The binder covered a loop-rich surface of the outer membrane lipoprotein Blc from Rhodobacterales, where exposed aromatic and aliphatic side chains lay beside a few β-strands. It was a 91-residue minibinder whose second helix ran across this surface, with the first and third helices reaching a hydrophobic target loop. All structures and outcomes here were computed, and no affinity was measured.

Target sequence: MIFRTLAATALFALATAPAALADKYRDRDVPIAAVESLDVERYLGLWYEIARFPNWFEKGCAGVTAEYALREDGQISVVNTCRDGGLDGEVKQSEGVARVEAPGELSVTFVPWLPLPFVRGDYWVLDVTEGYDVAVVGNPKGSTGWILARTPQISDAQLAAAKSVLAGAGYDTSKLFYPQQPGN

Starting binder: PEFLKGLSRAEKEERLDKLRQILKVFQHIYDQEEIDPKDFSDQVLSFFHIYFIASSPDDFDISNPEQREKLAETMEELRELIAEAEAALAQ

Co-folded model of the target and the binder:
């Protein structure tokens, strides 16, 4: 991933524009809330990324999936997989650990062995369908957001409903990017 | 040290290398120097994104004295972890 450009450019631009280090996709004056309850065991397993707000760590990624499993310590293992540059690209994989902080509010780290404070990112489940087959994820900062599904494609109705959830949390859904997935 | 417990020598060396890479990224940020992503693994670049972009206050500003001081404190903690790893591997 071309992190060099963002870090160098963002640091240089910080003399003029502090927000250049992170994209902000939501109006923070709009309330955001995670689901009031989340059945973590039903949330486990494989999710396809149907849509993302562009971010540094997924730039150029296709066929993006996230897989969640319960660990013996009660935390959640996270395995994010992508294909660099297209579905036939090099497989890239990141392993992390998520912790449930409150109903529907998780925190994730990809260096769980590093004993430093403040190494976790917010992962808020804003909505999940009754069948746990489509999920909408965001964070209070509005720097990330996703639409996830158990299948690599979803219906137009499912997509419209998921986008409505993001819009209701203040996200600008015109900024969503739809990565290539198998069968599209 | 706990972050090395149960690892092979090769795995310990890999974690030491990652700690050194993270410290180098933080040093570049602290000194306001350009970062060449080719020098770092994807895991380290993803950590940097989370640490500075996703998890930091709304506006990260290295010219802010409090943020510079916090970064310097974090870098010292990293140096201590590196020293512990180096000591463990010297056996």
């Amino acid at each position: 991933m071309i992190f060099r450009t963002l870090a160098a450019t963002a640091l240089f631009a910080l003399a003029t524009a502090p927000a250049a280090l992170a994209d902000k996709y939501r109006d923070r004056d709009v309330p955001i809330a995670a689901v009031e309850s989340l059945d973590v065991e039903r949330y486990l397993g494989l999710w396809y990324e149907i849509a993302r707000f562009p971010n540094w760590f997924e730039k150029g990624c296709a066929g993006v999936t996230a897989e969640y499993a319960l660990r013996e310590d009660g935390q959640i293992s996270v395995v994010n997989t992508c294909r660099d540059g297209g579905l036939d690209g090099e497989v890239k994989q990141s392993e992390g650990v998520a912790r449930v902080e409150a109903p529907g509010e998780l925190s994730v780290t990809f260096v769980p062995w590093l004993p430093l404070p403040f190494v976790r990112g917010d992962y808020w489940v804003l909505d999940v369908t009754e069948g746990y087959d489509v999920a909408v994820v965001g964070n209070p900062k509005g720097s990330t957001g996703w639409i996830l599904a158990r299948t690599p494609q979803i219906s137009d109705a499912q997509l419209a409903a998921a986008k409505s959830v993001l819009a209701g949390a203040g996200y600008d859904t015109s900024k969503l990017f739809y990565p290539q997935q198998p069968g599209n | 040290p706990e972050f090395l417990k149960g690892l092979s020598r090769a795995e310990k060396e890999e974690r030491l290398d990652k700690l050194r890479q993270i410290l180098k990224v933080f040093q570049h940020i602290y000194d306001q120097e350009e970062i060449d992503p080719k020098d770092f693994s994807d895991q380290v670049l993803s950590f940097f994104h989370i640490y500075f972009i996703a998890s930091s206050p709304d506006d990260f500003d290295i010219s802010n004295p409090e943020q510079r001081e916090k970064l310097a404190e974090t870098m010292e903690e990293l140096r201590e972890l590196i020293a512990e790893a180096e000591a463990a591997l010297a056996q």

Each mutant was built on, and compared with, the working design, meaning the best design up to that point. Residues belong to the binder unless identified as the target's.

In the R15→F mutant, predicted recognition of the target was far poorer than in the starting design. R15, in helix 1, had rested against target W113, and with phenylalanine there the complex could not be placed reliably. Arginine can lay its charged group over an indole ring, an interaction that a neutral side chain may have failed to replace.

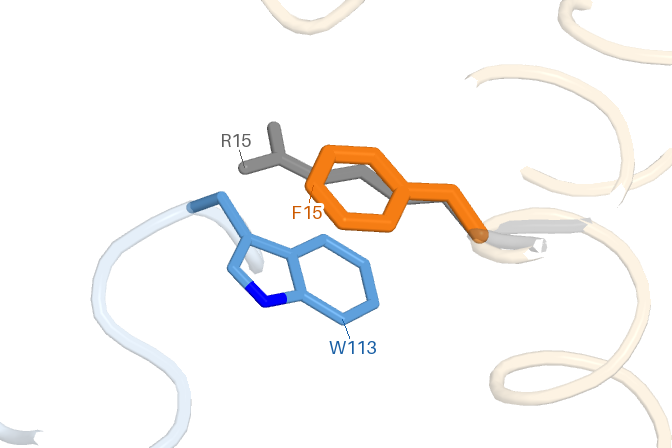
R15→F overlaid on the earlier pose beside target W113, with the old side chain gray, the new one orange and the target blue. In every panel, a dashed line is a polar contact in that particular model; some don't hold up in repeat predictions, and the text doesn't count them.

The modelled effect of K18→V was better engagement of the target. Both side chains touched target W113 from helix 1, but a hydrophobic group probably suited this spot better than a flexible, charged one. The binder also shifted, bringing F47 against target F118 and I50 against target G121. This mutant became the working design.

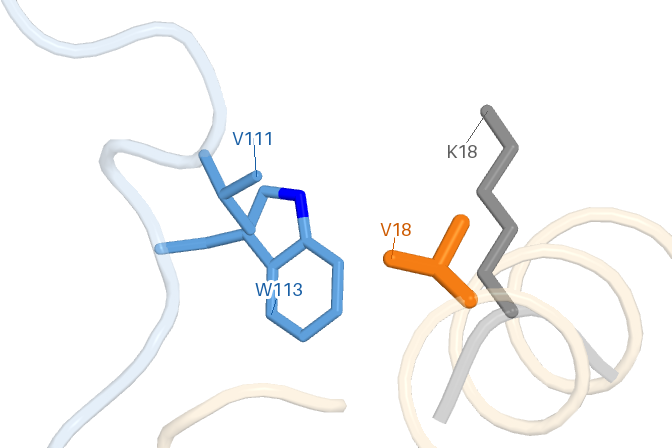
K18→V with target V111 and W113.

Introducing D42→W was predicted to raise binding greatly. The helix 2 aspartate had formed a salt bridge with target K92. As the binder resettled, the tryptophan spread over target F57, C61, N80 to C82 and K92 to S94, and hydrogen-bonded to the backbone of target F57. A broad ring with its own donor apparently served this patch much better than an ion pair, and the swap was kept.

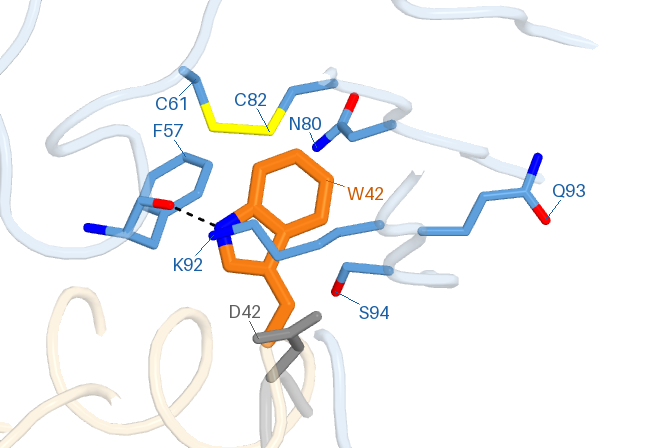
D42→W among target F57, C61, N80, C82 and K92 to S94.

Together, R15→N, L19→V and F47→M were expected to weaken binding severely. N15 and V19 still met target W113, and M47 still met target V111, but the binder moved and W42 lost its hydrogen bond along with its contact with target N80 and T81. That disturbance may have contributed, although no single swap could be blamed.

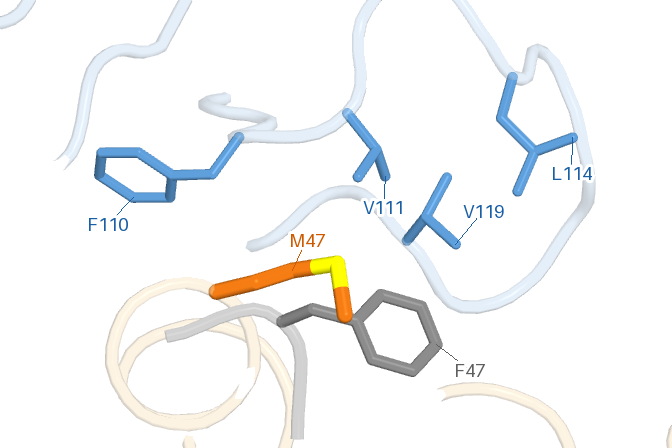
F47→M with target F110, V111, L114 and V119.

With F47→L alone, computed recognition was poorer than in the working design. The leucine kept target V111 and added target F110, yet the pose changed, separating W42 from target T81 and breaking the bond from Q43 to the backbone of target E95. The aromatic ring may have helped seat helix 2.

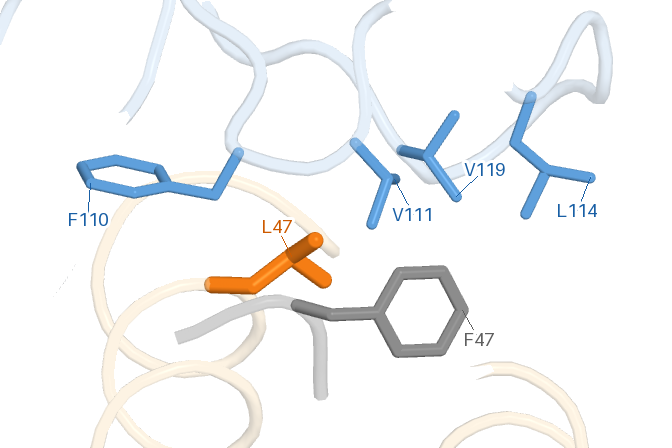
F47→L beside target F110, V111, L114 and V119.

Q43→Y reduced predicted engagement. The glutamine, in helix 2, had hydrogen-bonded to the target backbone at E95 and F110, whereas tyrosine lay against target F110 and V111 and bonded to the latter's backbone. Farther along, S55 let go of target F118. A slim, flexible amide seemed to fit here better than a ring.

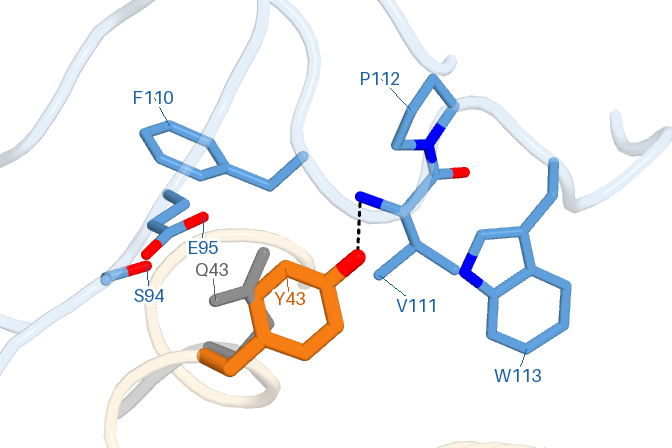
Q43→Y near target S94, E95 and F110 to W113.

Introducing F52→I left predicted binding about where it was. The phenylalanine had no lasting partner on the target, while isoleucine reached from helix 2 to target L21 and A22. Its neighbor I53 lost target L21, so gains and losses perhaps cancelled. The working design was unchanged.

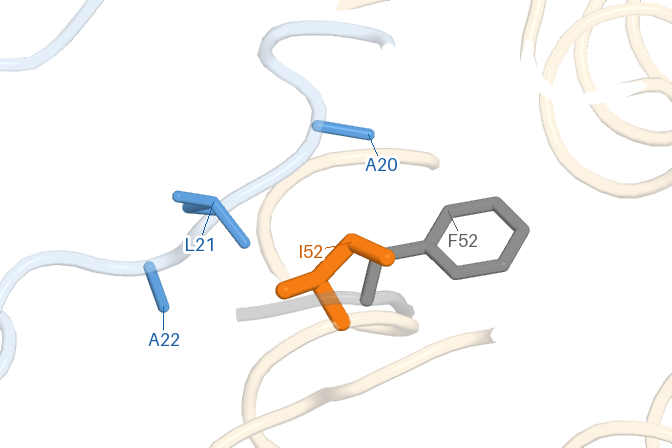
F52→I with target A20, L21 and A22.

I50→V was expected to leave binding much as it was. Valine met the same target residues from helix 2, namely F110, V119 and R120, suggesting that the extra carbon of isoleucine was dispensable. Q43 lost its bond to the backbone of target F110 without evident cost.

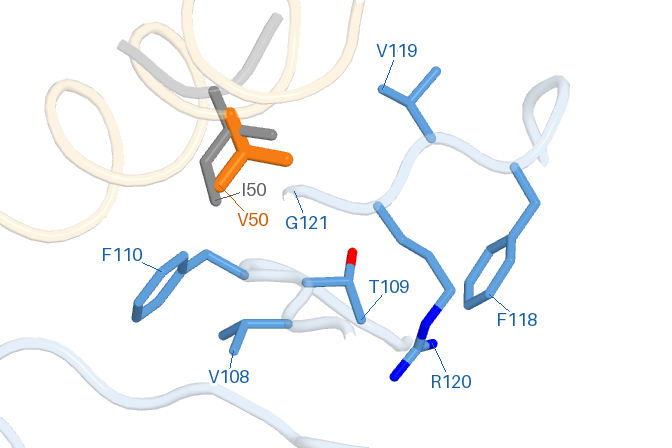
I50→V among target V108 to F110 and F118 to G121.

In the V18→L mutant, modelled recognition roughly equalled that of the working design. Leucine leaned on target W113 as valine had, so either aliphatic side chain appeared adequate. Valine stayed.

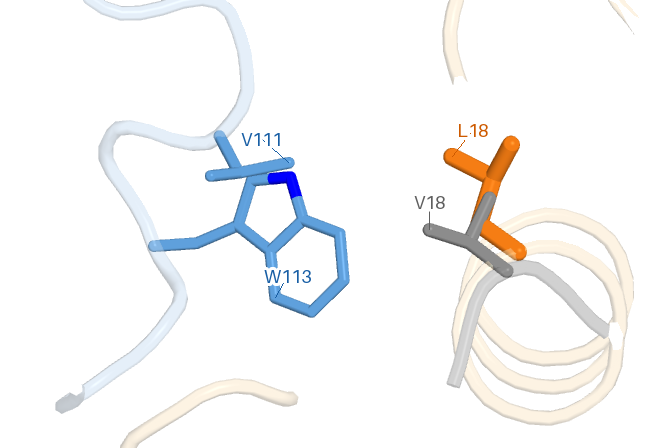
V18→L beside target V111 and W113.

The combined effect of R15→P, E34→M and I50→E was a steep fall in predicted engagement. P15 remained against target W113, loop residue 34 lost target T16, and E50 kept target F110 while trading target V119 and R120 for target V108 and G121. Losing the arginine, putting proline in a helix and placing a charge in hydrophobic surroundings were all plausible costs, but could not be separated.

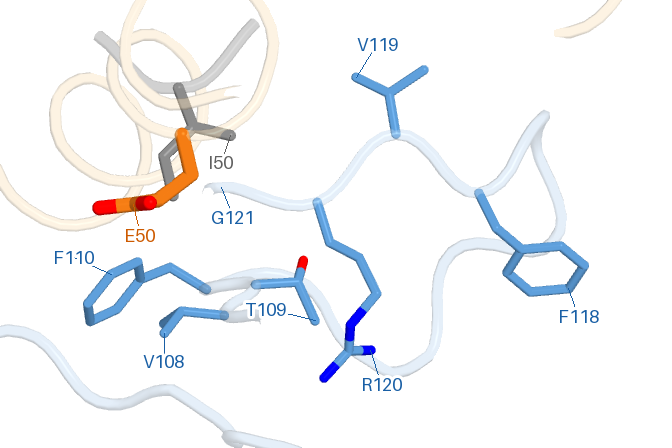
I50→E among target V108 to F110 and F118 to G121.

Introducing Q32→H left computed binding essentially intact. This loop glutamine had only grazed target T16, and histidine found no consistent partner, so there was probably little to lose.

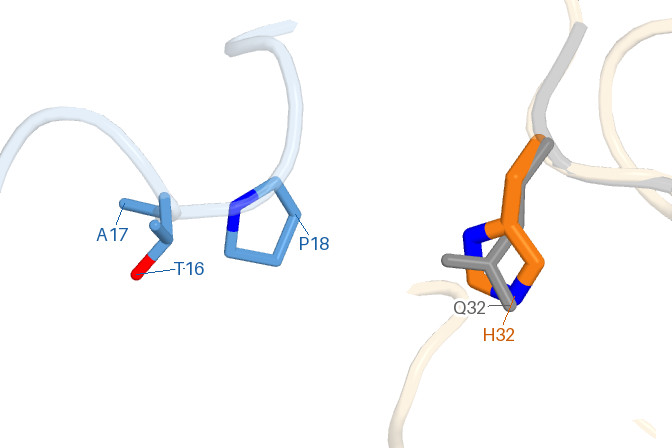
Q32→H near target T16, A17 and P18.

The triple swap F48→V, F52→I and E77→R was expected to improve binding. V48 kept target W56 but gave up target L21, which I29 now reached. I52 just brushed target A22, and R77, in helix 3, lay against target L116 as the glutamate had. Elsewhere, W42 added contact with target E58. Since F52→I alone had been neutral, the gain presumably involved one or both of the other swaps, though the contacts did not show how. All three entered the working design.

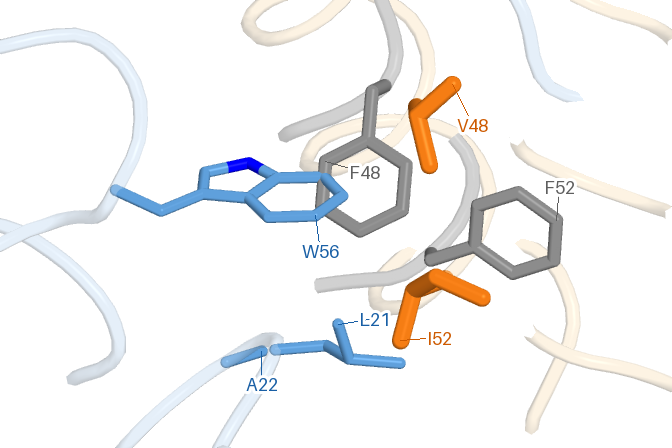
F48→V and F52→I with target L21, A22 and W56.

In the V25→R mutant, predicted recognition was on a par with the new working design. Valine had sat against target W56 from helix 1, while arginine only skimmed target L21 and W56. H49 picked up target W56, possibly compensating.

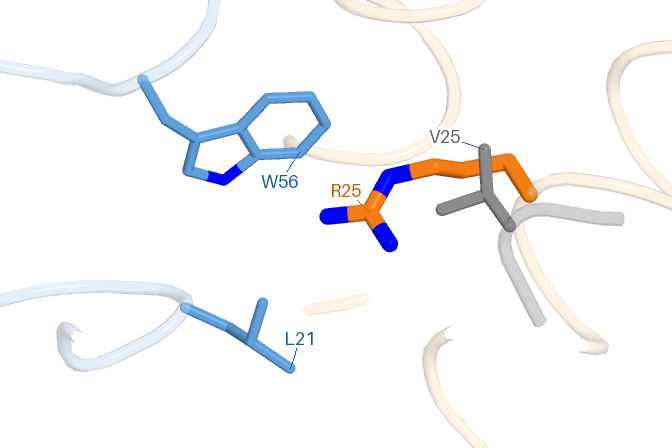
V25→R beside target L21 and W56.

A87→E had little effect on modelled engagement. Neither side chain at this helix 3 position made a persistent contact with the target, which likely explained why the added charge was tolerated.

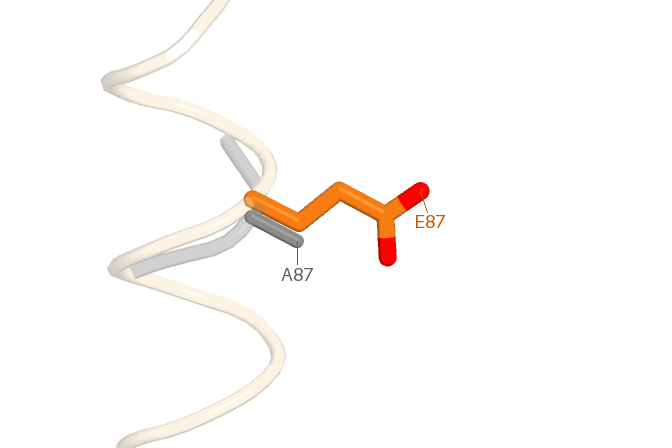
A87→E, with no target residue near enough to be drawn.

Introducing R15→V, L19→Y and W42→M was predicted to lower binding sharply. V15 and Y19 both stayed on target W113. M42 retained target K92 to S94 but lost the rest of the tryptophan's footprint, including the bond to the backbone of target F57. Methionine lacks both the breadth and the donor of an indole, making it a likely contributor, although R15 had also been sensitive on its own.

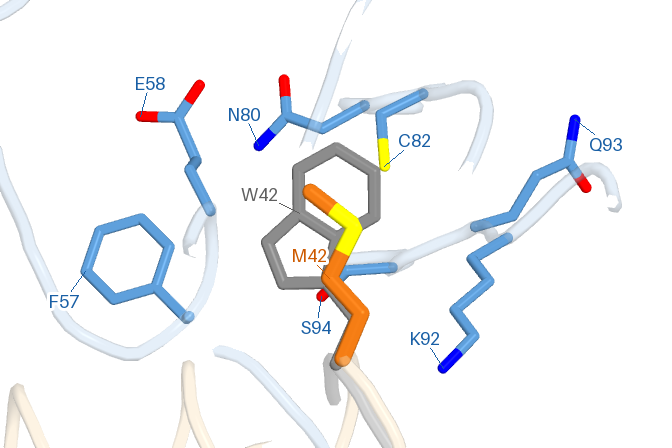
W42→M among target F57, E58, N80, C82 and K92 to S94.

S46→R was expected to make little difference to binding. The helix 2 serine had touched target F110, and arginine additionally reached target F57 and hydrogen-bonded to target N80 and S94. Meanwhile H49 lost its bond to target S143. That loss, or the cost of confining a long charged side chain, may have offset the new bonds.

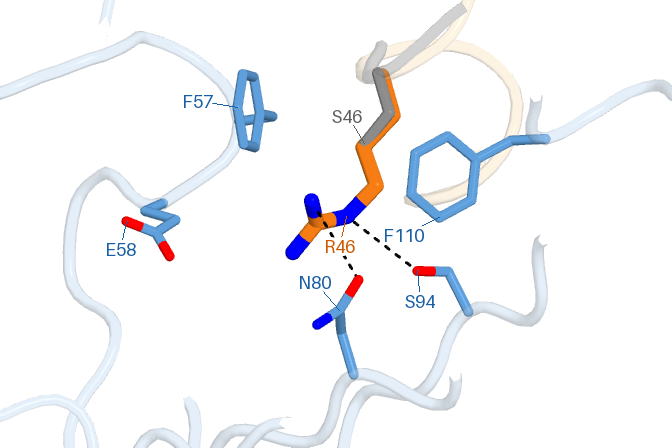
S46→R with target F57, E58, N80, S94 and F110.

In the mutant carrying F3→Y, Q43→N and L81→K, computed recognition was poorer. Y3, in the N-terminal loop, kept target W113 and added target P115. N43 bonded to the target backbone at E95 and F110 but no longer packed against the latter, and K81, in helix 3, held target P115 while losing target L116. Thinner hydrophobic packing was a possible cause, though none of these swaps was tested alone.

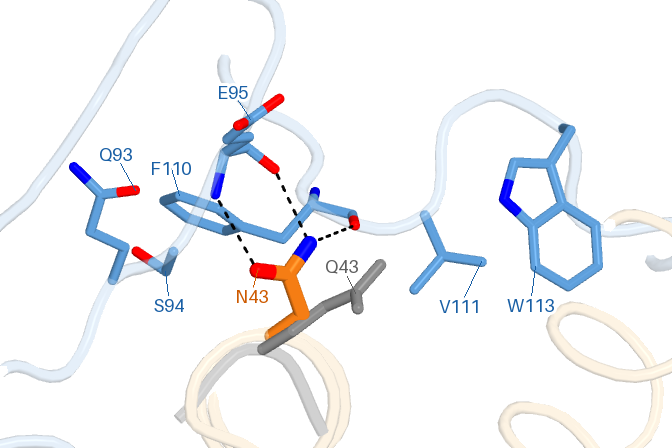
Q43→N near target Q93 to E95, F110, V111 and W113.

With A54→G, predicted engagement remained comparable to that of the working design. The alanine had rested on target F118 from helix 2, and glycine scarcely reached it, implying that the methyl group contributed little.

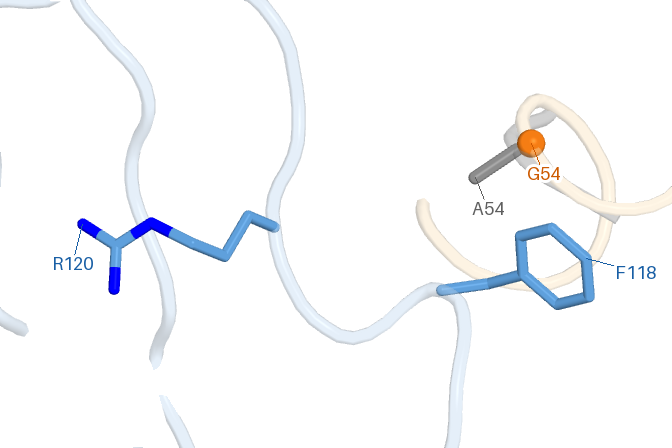
A54→G beside target F118 and R120.

The best design overall carried K18→V, D42→W, F48→V, F52→I and E77→R. It was predicted to bind far better than the starting design, and its interface was modelled with confidence.

Final binder: PEFLKGLSRAEKEERLDVLRQILKVFQHIYDQEEIDPKDFSWQVLSFVHIYIIASSPDDFDISNPEQREKLAETMERLRELIAEAEAALAQ

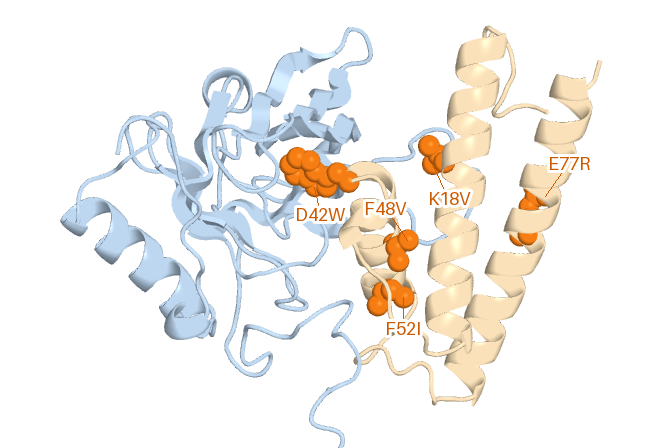
The whole final complex, with the target pale blue, the binder pale orange and side chains that differ from the start as orange spheres.

The predictions favored a binder anchored through helix 2, above all by tryptophan at position 42, which covered the target's strands and bonded to the backbone of target F57. They preferred glutamine at 43, next to the target backbone, and phenylalanine at 47, against target V111. Position 50, facing target F110 and V119, accepted either isoleucine or valine. Around target W113, they favored arginine at 15 and an aliphatic residue, valine or leucine, at 18. V48, I52 and R77 were supported only as a set, while the swaps tried at 25, 32, 46, 54 and 87 made little difference, even when they added hydrogen bonds.

The clearest things to avoid, by the same predictions, were phenylalanine at 15, lysine at 18, aspartate at 42, tyrosine at 43 and leucine at 47. Evidence from combined swaps alone also argued, less firmly, against proline in helix 1, methionine at 42, and charges at the hydrophobic positions 50 and 81.